Researcher: A serine stands where a loop turns into a helix, beside a patch of hydrophobic side chains. That is our site on an anti-sigma factor antagonist from an unclassified Streptomyces, and the binder is a helical miniprotein of 78 residues.

Target sequence: MAKKETKGTDQAVQAGLLSVVTTVDAGIRVVSPTGEIDQQTSEPLRQALDATAPPGPRVVADMSGVSFMDSTGINILIAAHRDLAEAGGWLRLAAPTGPVLHTIRLVGIDTVIDCHDTLRQALNT

Starting binder: SDEEIKEEAKIIIRLLEGGDLEEIAKKKLYQKVKDNKEELLRFASRLKDDPELARKIIKLLNDMEEYWKKEEEKEEKQ

Backbone model:
């Protein structure tokens, strides 16, 4: 017995695992993912961090809404850092919390990518 | 603490098991494993209630040793 209405429910559950909001603050792209970052959810984040996206290659990733991140997330951040630097900009991380902050520190991402306790600090550096 | 060591070991193992981690991150993780080798060995030897995790920690230590052996061979050839 097929339920055609369940198509929207299945897509909504997967779409609800990571949402990404992009805003602009004084020429800086503020990318704000919410949810879990893994191979299945990561595409919106990768697109939002694209070095060629407007307004330019200066990006703050606001990590305050990220509840989980695996190797896919780590690789996306490293690749974005490299690509943005090559485009003449930079990537900064803001406000990682809980398990994500622990992972960032354990891997040492904060020695490669500038990481700030708050969004305001990341924007004003 | 034993719980902190356990959770960190699980995170490191999971991150490395995918095999896709960027080299700079992999090197940093294996450096952390190297710096804490004796602590990890002692924890694994005491971990009687989770033999699966103990085995994974021993594998992690062996993989870390092999990684640094290969890195030393690269430096000698340069």
């Amino acid at each position: 017995m097929a339920k055609k209405e369940t198509k929207g429910t299945d897509q909504a559950v997967q779409a609800g695992l990571l949402s990404v909001v992009t805003t602009v603050d004084a020429g800086i792209r503020v990318v704000s993912p919410t949810g879990e970052i893994d191979q299945q959810t990561s595409e919106p984040l990768r697109q939002a961090l694209d070095a060629t996206a407007p307004p330019g290659p200066r990006v703050v990733a606001d990590m305050s809404g990220v509840s989980f991140m695996d190797s896919t997330g780590i690789n996306i951040l490293i690749a974005a850092h490299r690509d943005l630097a090559e485009a003449g900009g930079w990537l900064r991380l803001a406000a990682p919390t809980g398990p994500v902050l622990h992972t960032i520190r354990l891997v040492g991402i904060d020695t490669v990518i500038d990481c700030h306790d708050t969004l305001r600090q990341a924007l004003n550096t | 603490s034993d719980e902190e060591i356990k959770e960190e070991a699980k995170i490191i193992i999971r991150l490395l098991e995918g095999g896709d981690l960027e080299e700079i991150a992999k090197k940093k993780l294996y450096q952390k494993v190297k710096d804490n080798k004796e602590e990890l060995l002692r924890f694994a030897s005491r971990l009687k209630d989770d033999p699966e995790l103990a085995r994974k920690i021993i594998k992690l230590l062996n993989d870390m040793e092999e990684y640094w052996k290969k890195e030393e061979e690269k430096e000698e050839k340069q």

Modeller: That serine is the target's Ser71, and the patch includes Ile74, Ile78, Leu106 and Val107. The binder faces them with its first two helices and the connecting loop. Every structure and outcome here is a computed prediction, untested by experiment.

Researcher: Take each variant against the best design so far, initially the starting binder. What do R14Y and L21R do?

Modeller: They are predicted to be strongly deleterious, with no reliable bound structure. Arg14 has no stable contact in the starting design, but Leu21, in the loop, rests on the target's Ser71 and Ile74. A charged arginine may suit that partly nonpolar surface poorly.

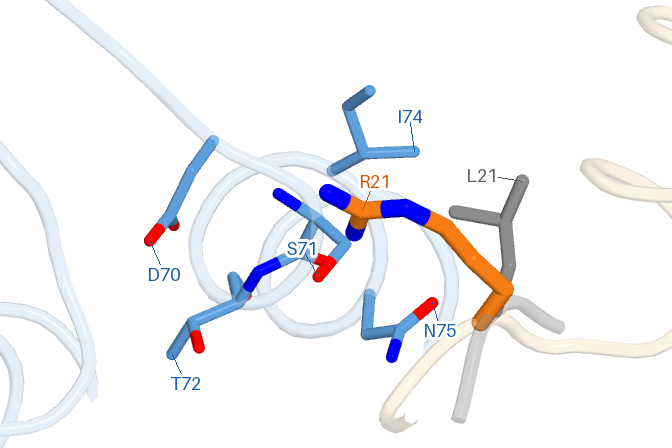
L21R overlaid on the earlier pose near Ser71 and Ile74, with the old side chain gray, the new one orange and target residues blue. Dashes in these pictures mark polar contacts in a single prediction; the discussion ignores those that don't recur across predictions.

Researcher: And I24W with L29K, in the second helix?

Modeller: The pair is predicted to impair binding severely, and the complex becomes uncertain. Ile24 lies against the target's Ile78 and Val112, and Leu29 against Val107. Tryptophan could crowd the first spot, while lysine brings charge to the second.

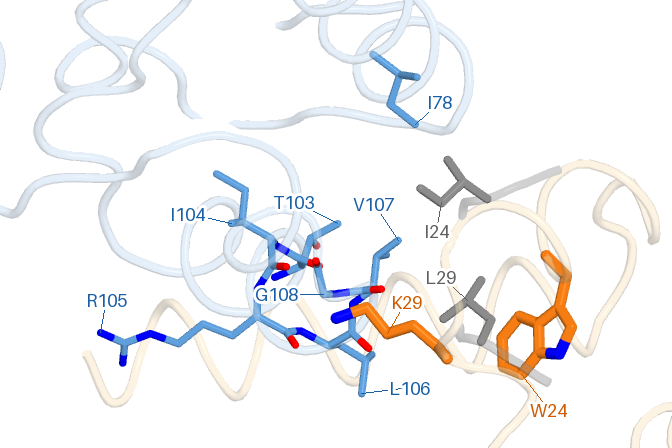
I24W and L29K overlaid on the earlier pose, with target Ile78, Leu106 and Val107.

Researcher: What about E8L and A25I?

Modeller: They are predicted to be highly damaging, leaving no trustworthy pose. Glu8, in the first helix, leans on the target's His102 and Leu106. Ala25, in the second, only grazes Ile74, Ile78 and Val107, but that gap may be too small for isoleucine.

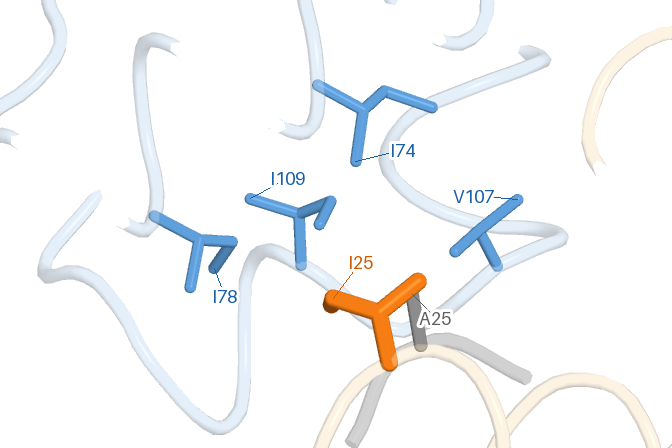
A25I beside target Ile74, Ile78 and Val107.

Researcher: How does L15A with D20E fare?

Modeller: It is predicted to diminish binding sharply, and no clear placement emerges. Leu15, in the first helix, covers the target's Asp70, Ser71 and Ile74, which alanine probably cannot do. Asp20, in the loop, hydrogen-bonds to Ser71, and the longer glutamate may overshoot it.

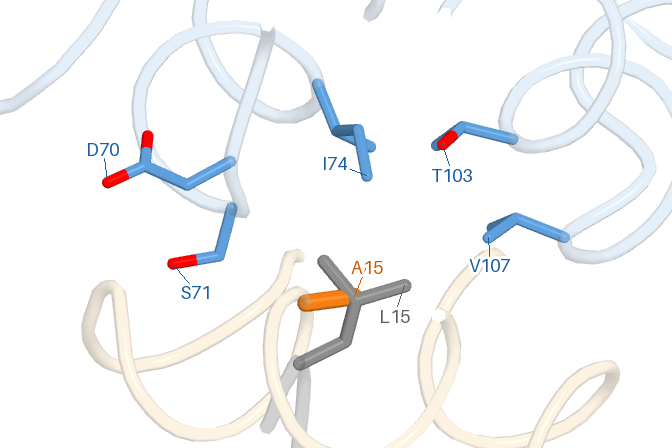
L15A facing target Asp70, Ser71 and Ile74.

Researcher: Suppose threonine goes in twice, as E8T and R14T.

Modeller: That is predicted to be very deleterious. The shorter Thr8 keeps the target's Leu106 but loses His102, and Thr14, like the arginine before it, has no stable partner. The binder's Leu29 gains Leu106. Threonine is a poor helix former, so two may unsettle the first helix.

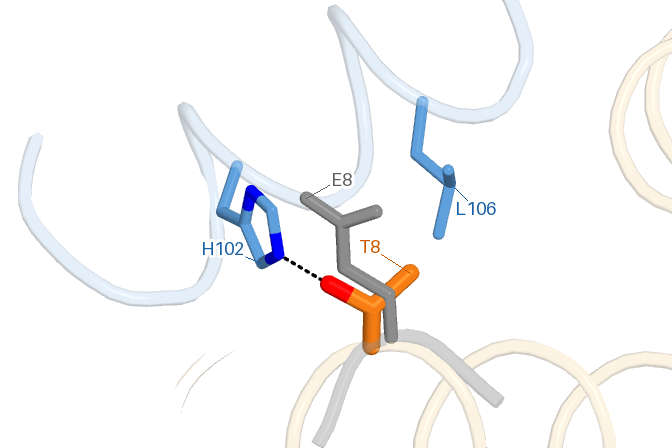
E8T with target His102 and Leu106.

Researcher: What happens with E8R and A25V?

Modeller: They are predicted to impair binding greatly, with no dependable complex. Arginine reverses the charge beside the target's His102 and Leu106, and valine puts a branched side chain where alanine just brushes the hydrophobic patch. Either could be responsible.

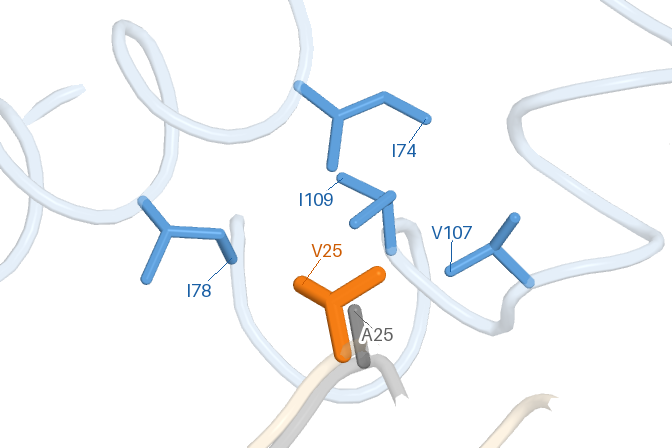
A25V near target Ile74, Ile78 and Val107.

Researcher: And L21P together with L29K?

Modeller: This variant is predicted to be severely damaging, and its position is unresolved. It removes the leucines that meet the target's Ile74 and Val107. Proline also constrains the loop, and lysine again places charge by a nonpolar surface.

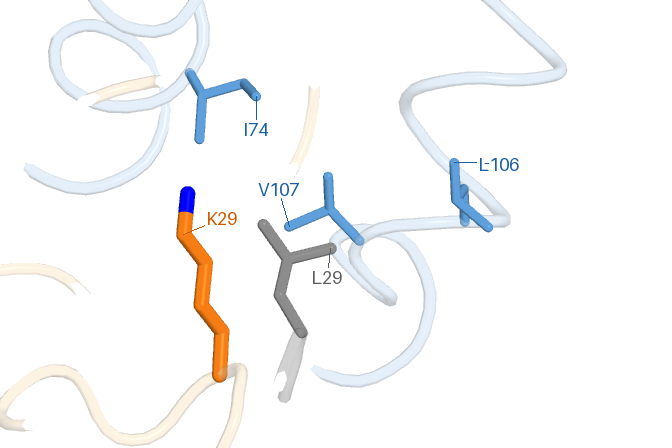
L29K overlaid on the earlier pose, by target Ile74, Leu106 and Val107.

Researcher: What do the predictions say about E8Q and L15P?

Modeller: They are predicted to diminish binding heavily, with no convincing pose. Glutamine keeps glutamate's size beside the target's His102. Proline looks the likelier culprit, since it lacks the amide hydrogen a helix uses and replaces the leucine lying over Ser71 and Ile74.

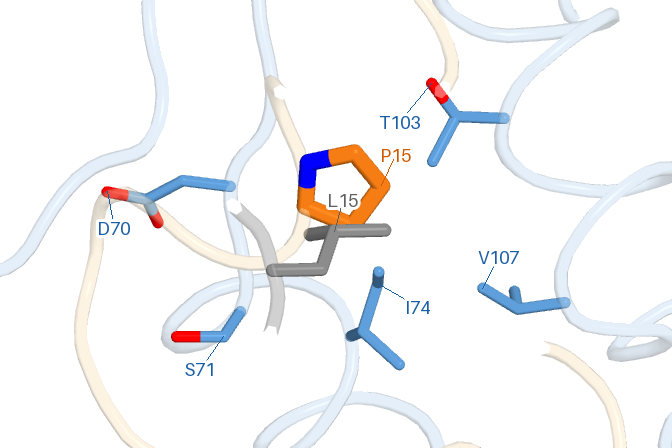
L15P opposite target Asp70, Ser71 and Ile74.

Researcher: How about L15A paired with E22F?

Modeller: That is predicted to be strongly deleterious, and the binder finds no definite placement. Besides shrinking Leu15, it removes the loop's Glu22, which lies along the target's Asn75 and Ile78 and forms a salt bridge with Arg82. Phenylalanine cannot supply that charge.

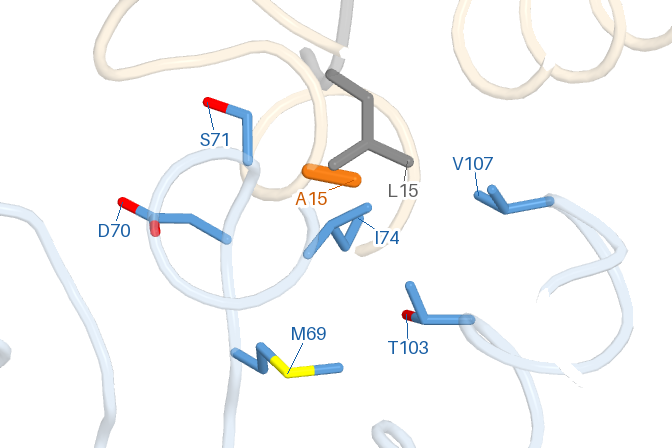
L15A with target Met69, Ser71 and Ile74.

Researcher: Then L15I with A25F?

Modeller: The combination is predicted to impair binding, though less than the earlier variants. Ile15 trades the target's Asp70 and Ile74 for Thr103 and hydrogen-bonds to Ser71 through its backbone, while Phe25 spreads over Ile74, Ile78, Val107 and Val112. The binder's Gly18 gains backbone bonds to Ser71 and Thr72, but Asp20 loses its bond to Ser71 and Glu22 its bond to Asn75. Perhaps the ring fits only by displacing the loop.

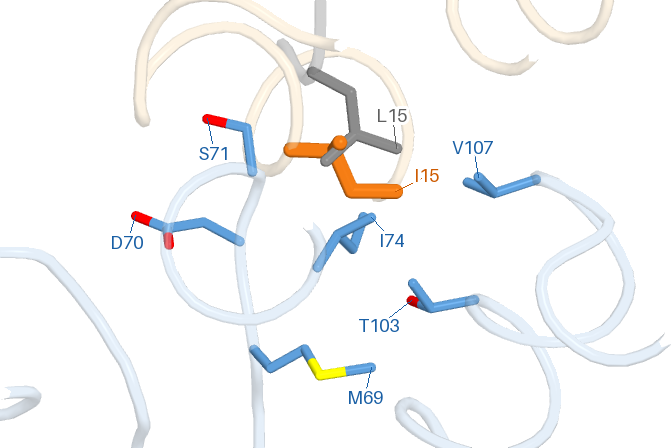
L15I among target Ser71, Ile74 and Thr103.

Researcher: What comes of R14I and L15Y?

Modeller: They are predicted to be highly damaging, and no credible complex forms. Isoleucine removes a charge from the first helix, and tyrosine may be too bulky for leucine's place against the target's Asp70, Ser71 and Ile74.

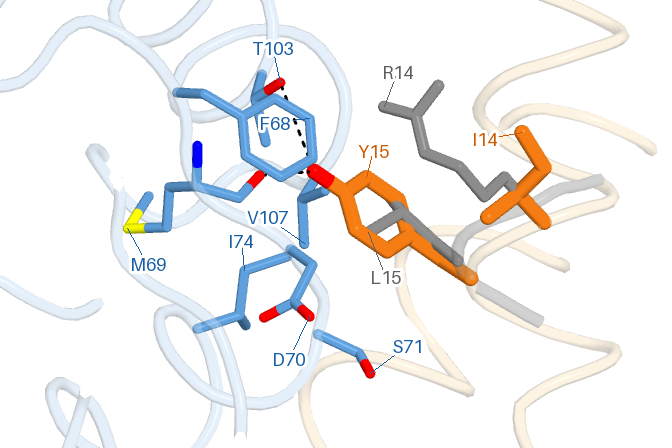
L15Y and R14I near target Phe68, Asp70 and Ser71.

Researcher: And D20E with E73K?

Modeller: The pair is predicted to diminish binding substantially. Glu20 keeps the backbone bond to the target's Asn75 but loses aspartate's bond to Ser71, and the binder's Glu8 slips off His102. Binder position 73, in the third helix, has no lasting contact with either side chain, though its charge reversal could act indirectly.

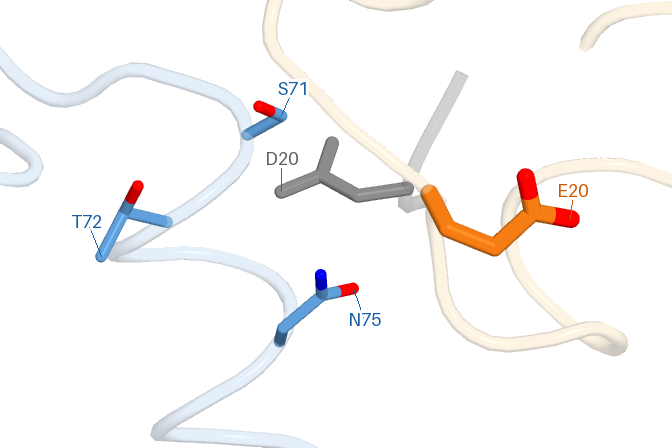
D20E beside target Ser71, Thr72 and Asn75.

Researcher: What about E22D and E76K?

Modeller: They are predicted to be very deleterious. Asp22 retains the backbone bond to the target's Asn75 and touches Ile78, but the Arg82 salt bridge disappears, plausibly because aspartate is too short. The binder's Ile24 loses Ile78 and Val112, although Leu11's position, still isoleucine here, gains His102 and Leu15 gains Thr103. Binder position 76, in the third helix, stays without a stable contact.

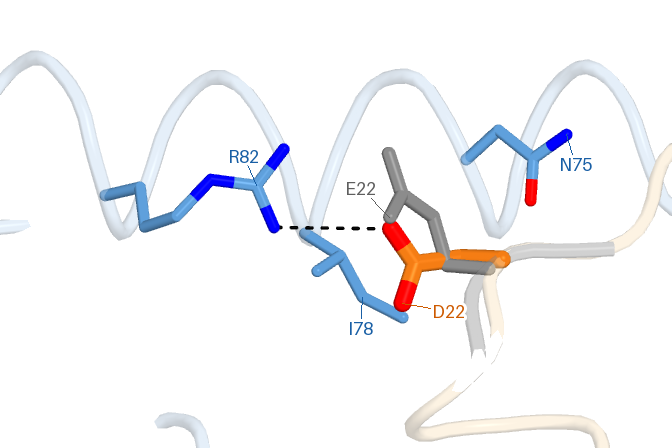
E22D with target Asn75, Ile78 and Arg82.

Researcher: How do R14D and L15Y compare?

Modeller: They are predicted to impair binding severely. Tyr15 keeps leucine's contacts, adds the target's Thr103 and Val107, and hydrogen-bonds to Thr103 and the Met69 backbone. Asp14 has no steady partner. These contacts do not explain the decline, though the new negative charge might be unwelcome near the target's Asp70.

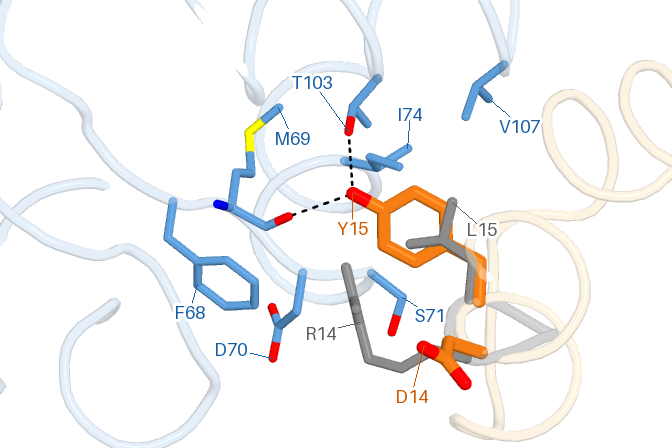
L15Y and R14D near target Met69, Asp70 and Thr103.

Researcher: What is the outcome for L15I with D20P?

Modeller: It is predicted to improve binding, and becomes the best design so far. Ile15 again meets the target's Thr103 and bonds backbone to backbone with Ser71. Pro20 gives up aspartate's bond to Ser71 but keeps the backbone bond to Asn75, and the binder's Gly18 now bonds to Ser71. Binder Glu8 swaps its packing for a hydrogen bond to His102, and Ile11 moves from Leu106 to His102. Proline may stiffen the loop in a useful shape, but neither mutation appears alone, so the credit is shared.

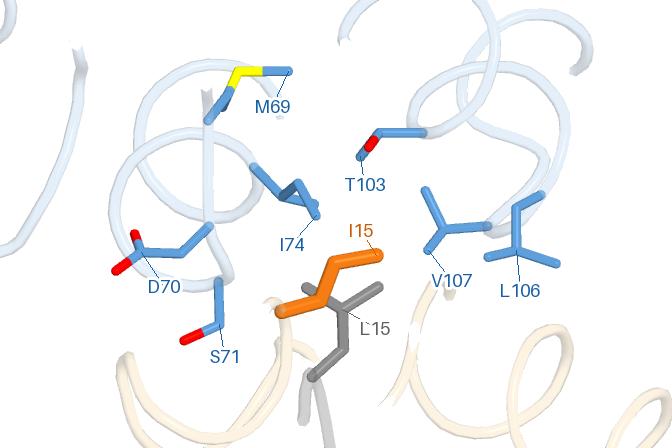
L15I with target Ser71, Ile74 and Thr103.

Researcher: With L15I and D20P carried forward, what do G18F and I24A do?

Modeller: They are predicted to be strongly damaging, with the pose left uncertain. Gly18, ending the first helix, bonds through its backbone to the target's Ser71 and Thr72, an approach that a ring could obstruct. Ile24 by now only skims Val112, though alanine might weaken the binder's own packing.

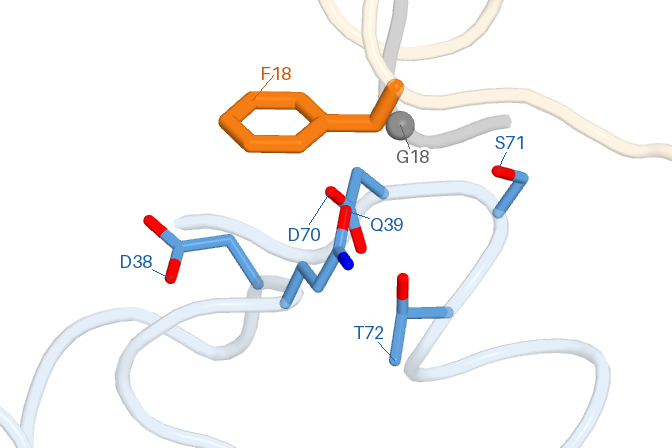
G18F near target Asp70, Ser71 and Thr72.

Researcher: And G18H with K28H?

Modeller: That is predicted to diminish binding greatly. His18 rests on the target's Asp70 in place of glycine's bonds to Ser71 and Thr72. The backbone-to-backbone bond from binder Ile15 to Ser71 goes too, as does Glu8's bond to His102. In the second helix, His28 keeps lysine's contact with the target's Val107 and Gly108 and adds bonds to the Leu106 and Gly108 backbone. Crowding at position 18 may outweigh those gains.

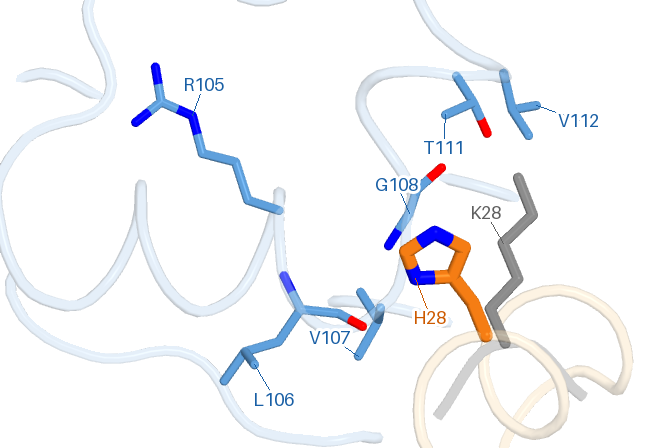
K28H beside target Leu106, Val107 and Gly108.

Researcher: What about I11L and K28N?

Modeller: They are predicted to boost binding, and both are kept. Leu11, in the first helix, reaches the target's Leu106 as well as His102, which isoleucine already touched. Asn28 stays against Val107 and Gly108 and adds a hydrogen bond to the Val107 backbone, a natural role for a short amide. The binder's Lys32 gains a bond to the Arg105 backbone, while Ile15 loses its packing on Ser71. Either mutation, or both, could supply the benefit.

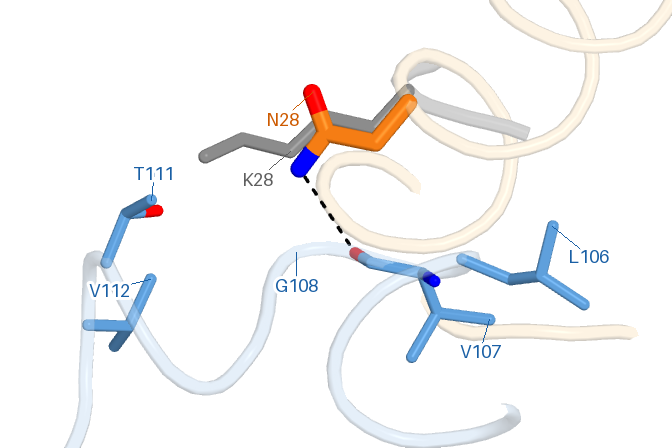
K28N with target Leu106, Val107 and Gly108.

Researcher: Which design is best overall?

Modeller: The one carrying I11L, L15I, D20P and K28N. It is predicted to improve binding greatly over the start, with a confidently modelled interface.

Final binder: SDEEIKEEAKLIIRILEGGPLEEIAKKNLYQKVKDNKEELLRFASRLKDDPELARKIIKLLNDMEEYWKKEEEKEEKQ

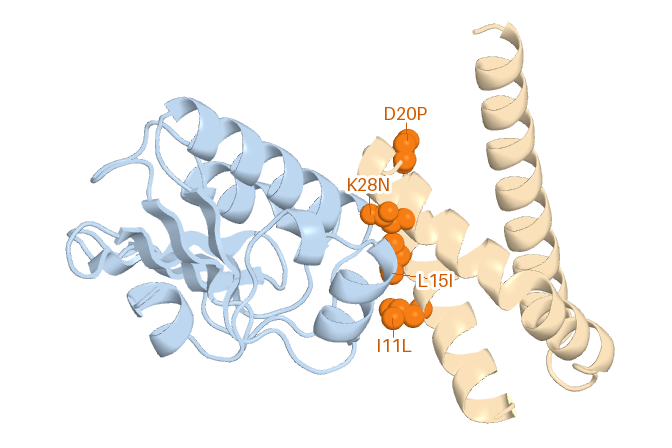
The whole final complex, with the target pale blue, the binder pale orange and the side chains that differ from the start as orange spheres.

Researcher: So what does this target want from a binder?

Modeller: The predictions favor a close backbone fit around the target's Ser71, Thr72 and Asn75, supplied by binder Ile15, Gly18, Gly19, Pro20 and Glu22. They also favor medium-sized aliphatic side chains on the hydrophobic surface: Leu11, Ile12 and Leu29 on the target's Leu106, with Leu29 also on Val107, Ile15 on Thr103 and Leu21 on Ile74.

Polar side chains belong around the edge. In the final model, binder Glu22 pairs with Arg82, Glu8 bonds to His102, and Asn28 and Lys32 bond to the target's backbone. Arg14, initially without a partner, forms a salt bridge with the target's Glu36 and lies against Phe68.

Since the mutations come in pairs, the cautions are inferences. The predictions argue against rings at binder position 18, anything larger than alanine at 25, positive charge at 21 or 29, alanine, proline or tyrosine at 15, and shortening or neutralizing Glu22. Extra contacts are a poor guide on their own, and the favored designs gain theirs while keeping the backbone close to Ser71.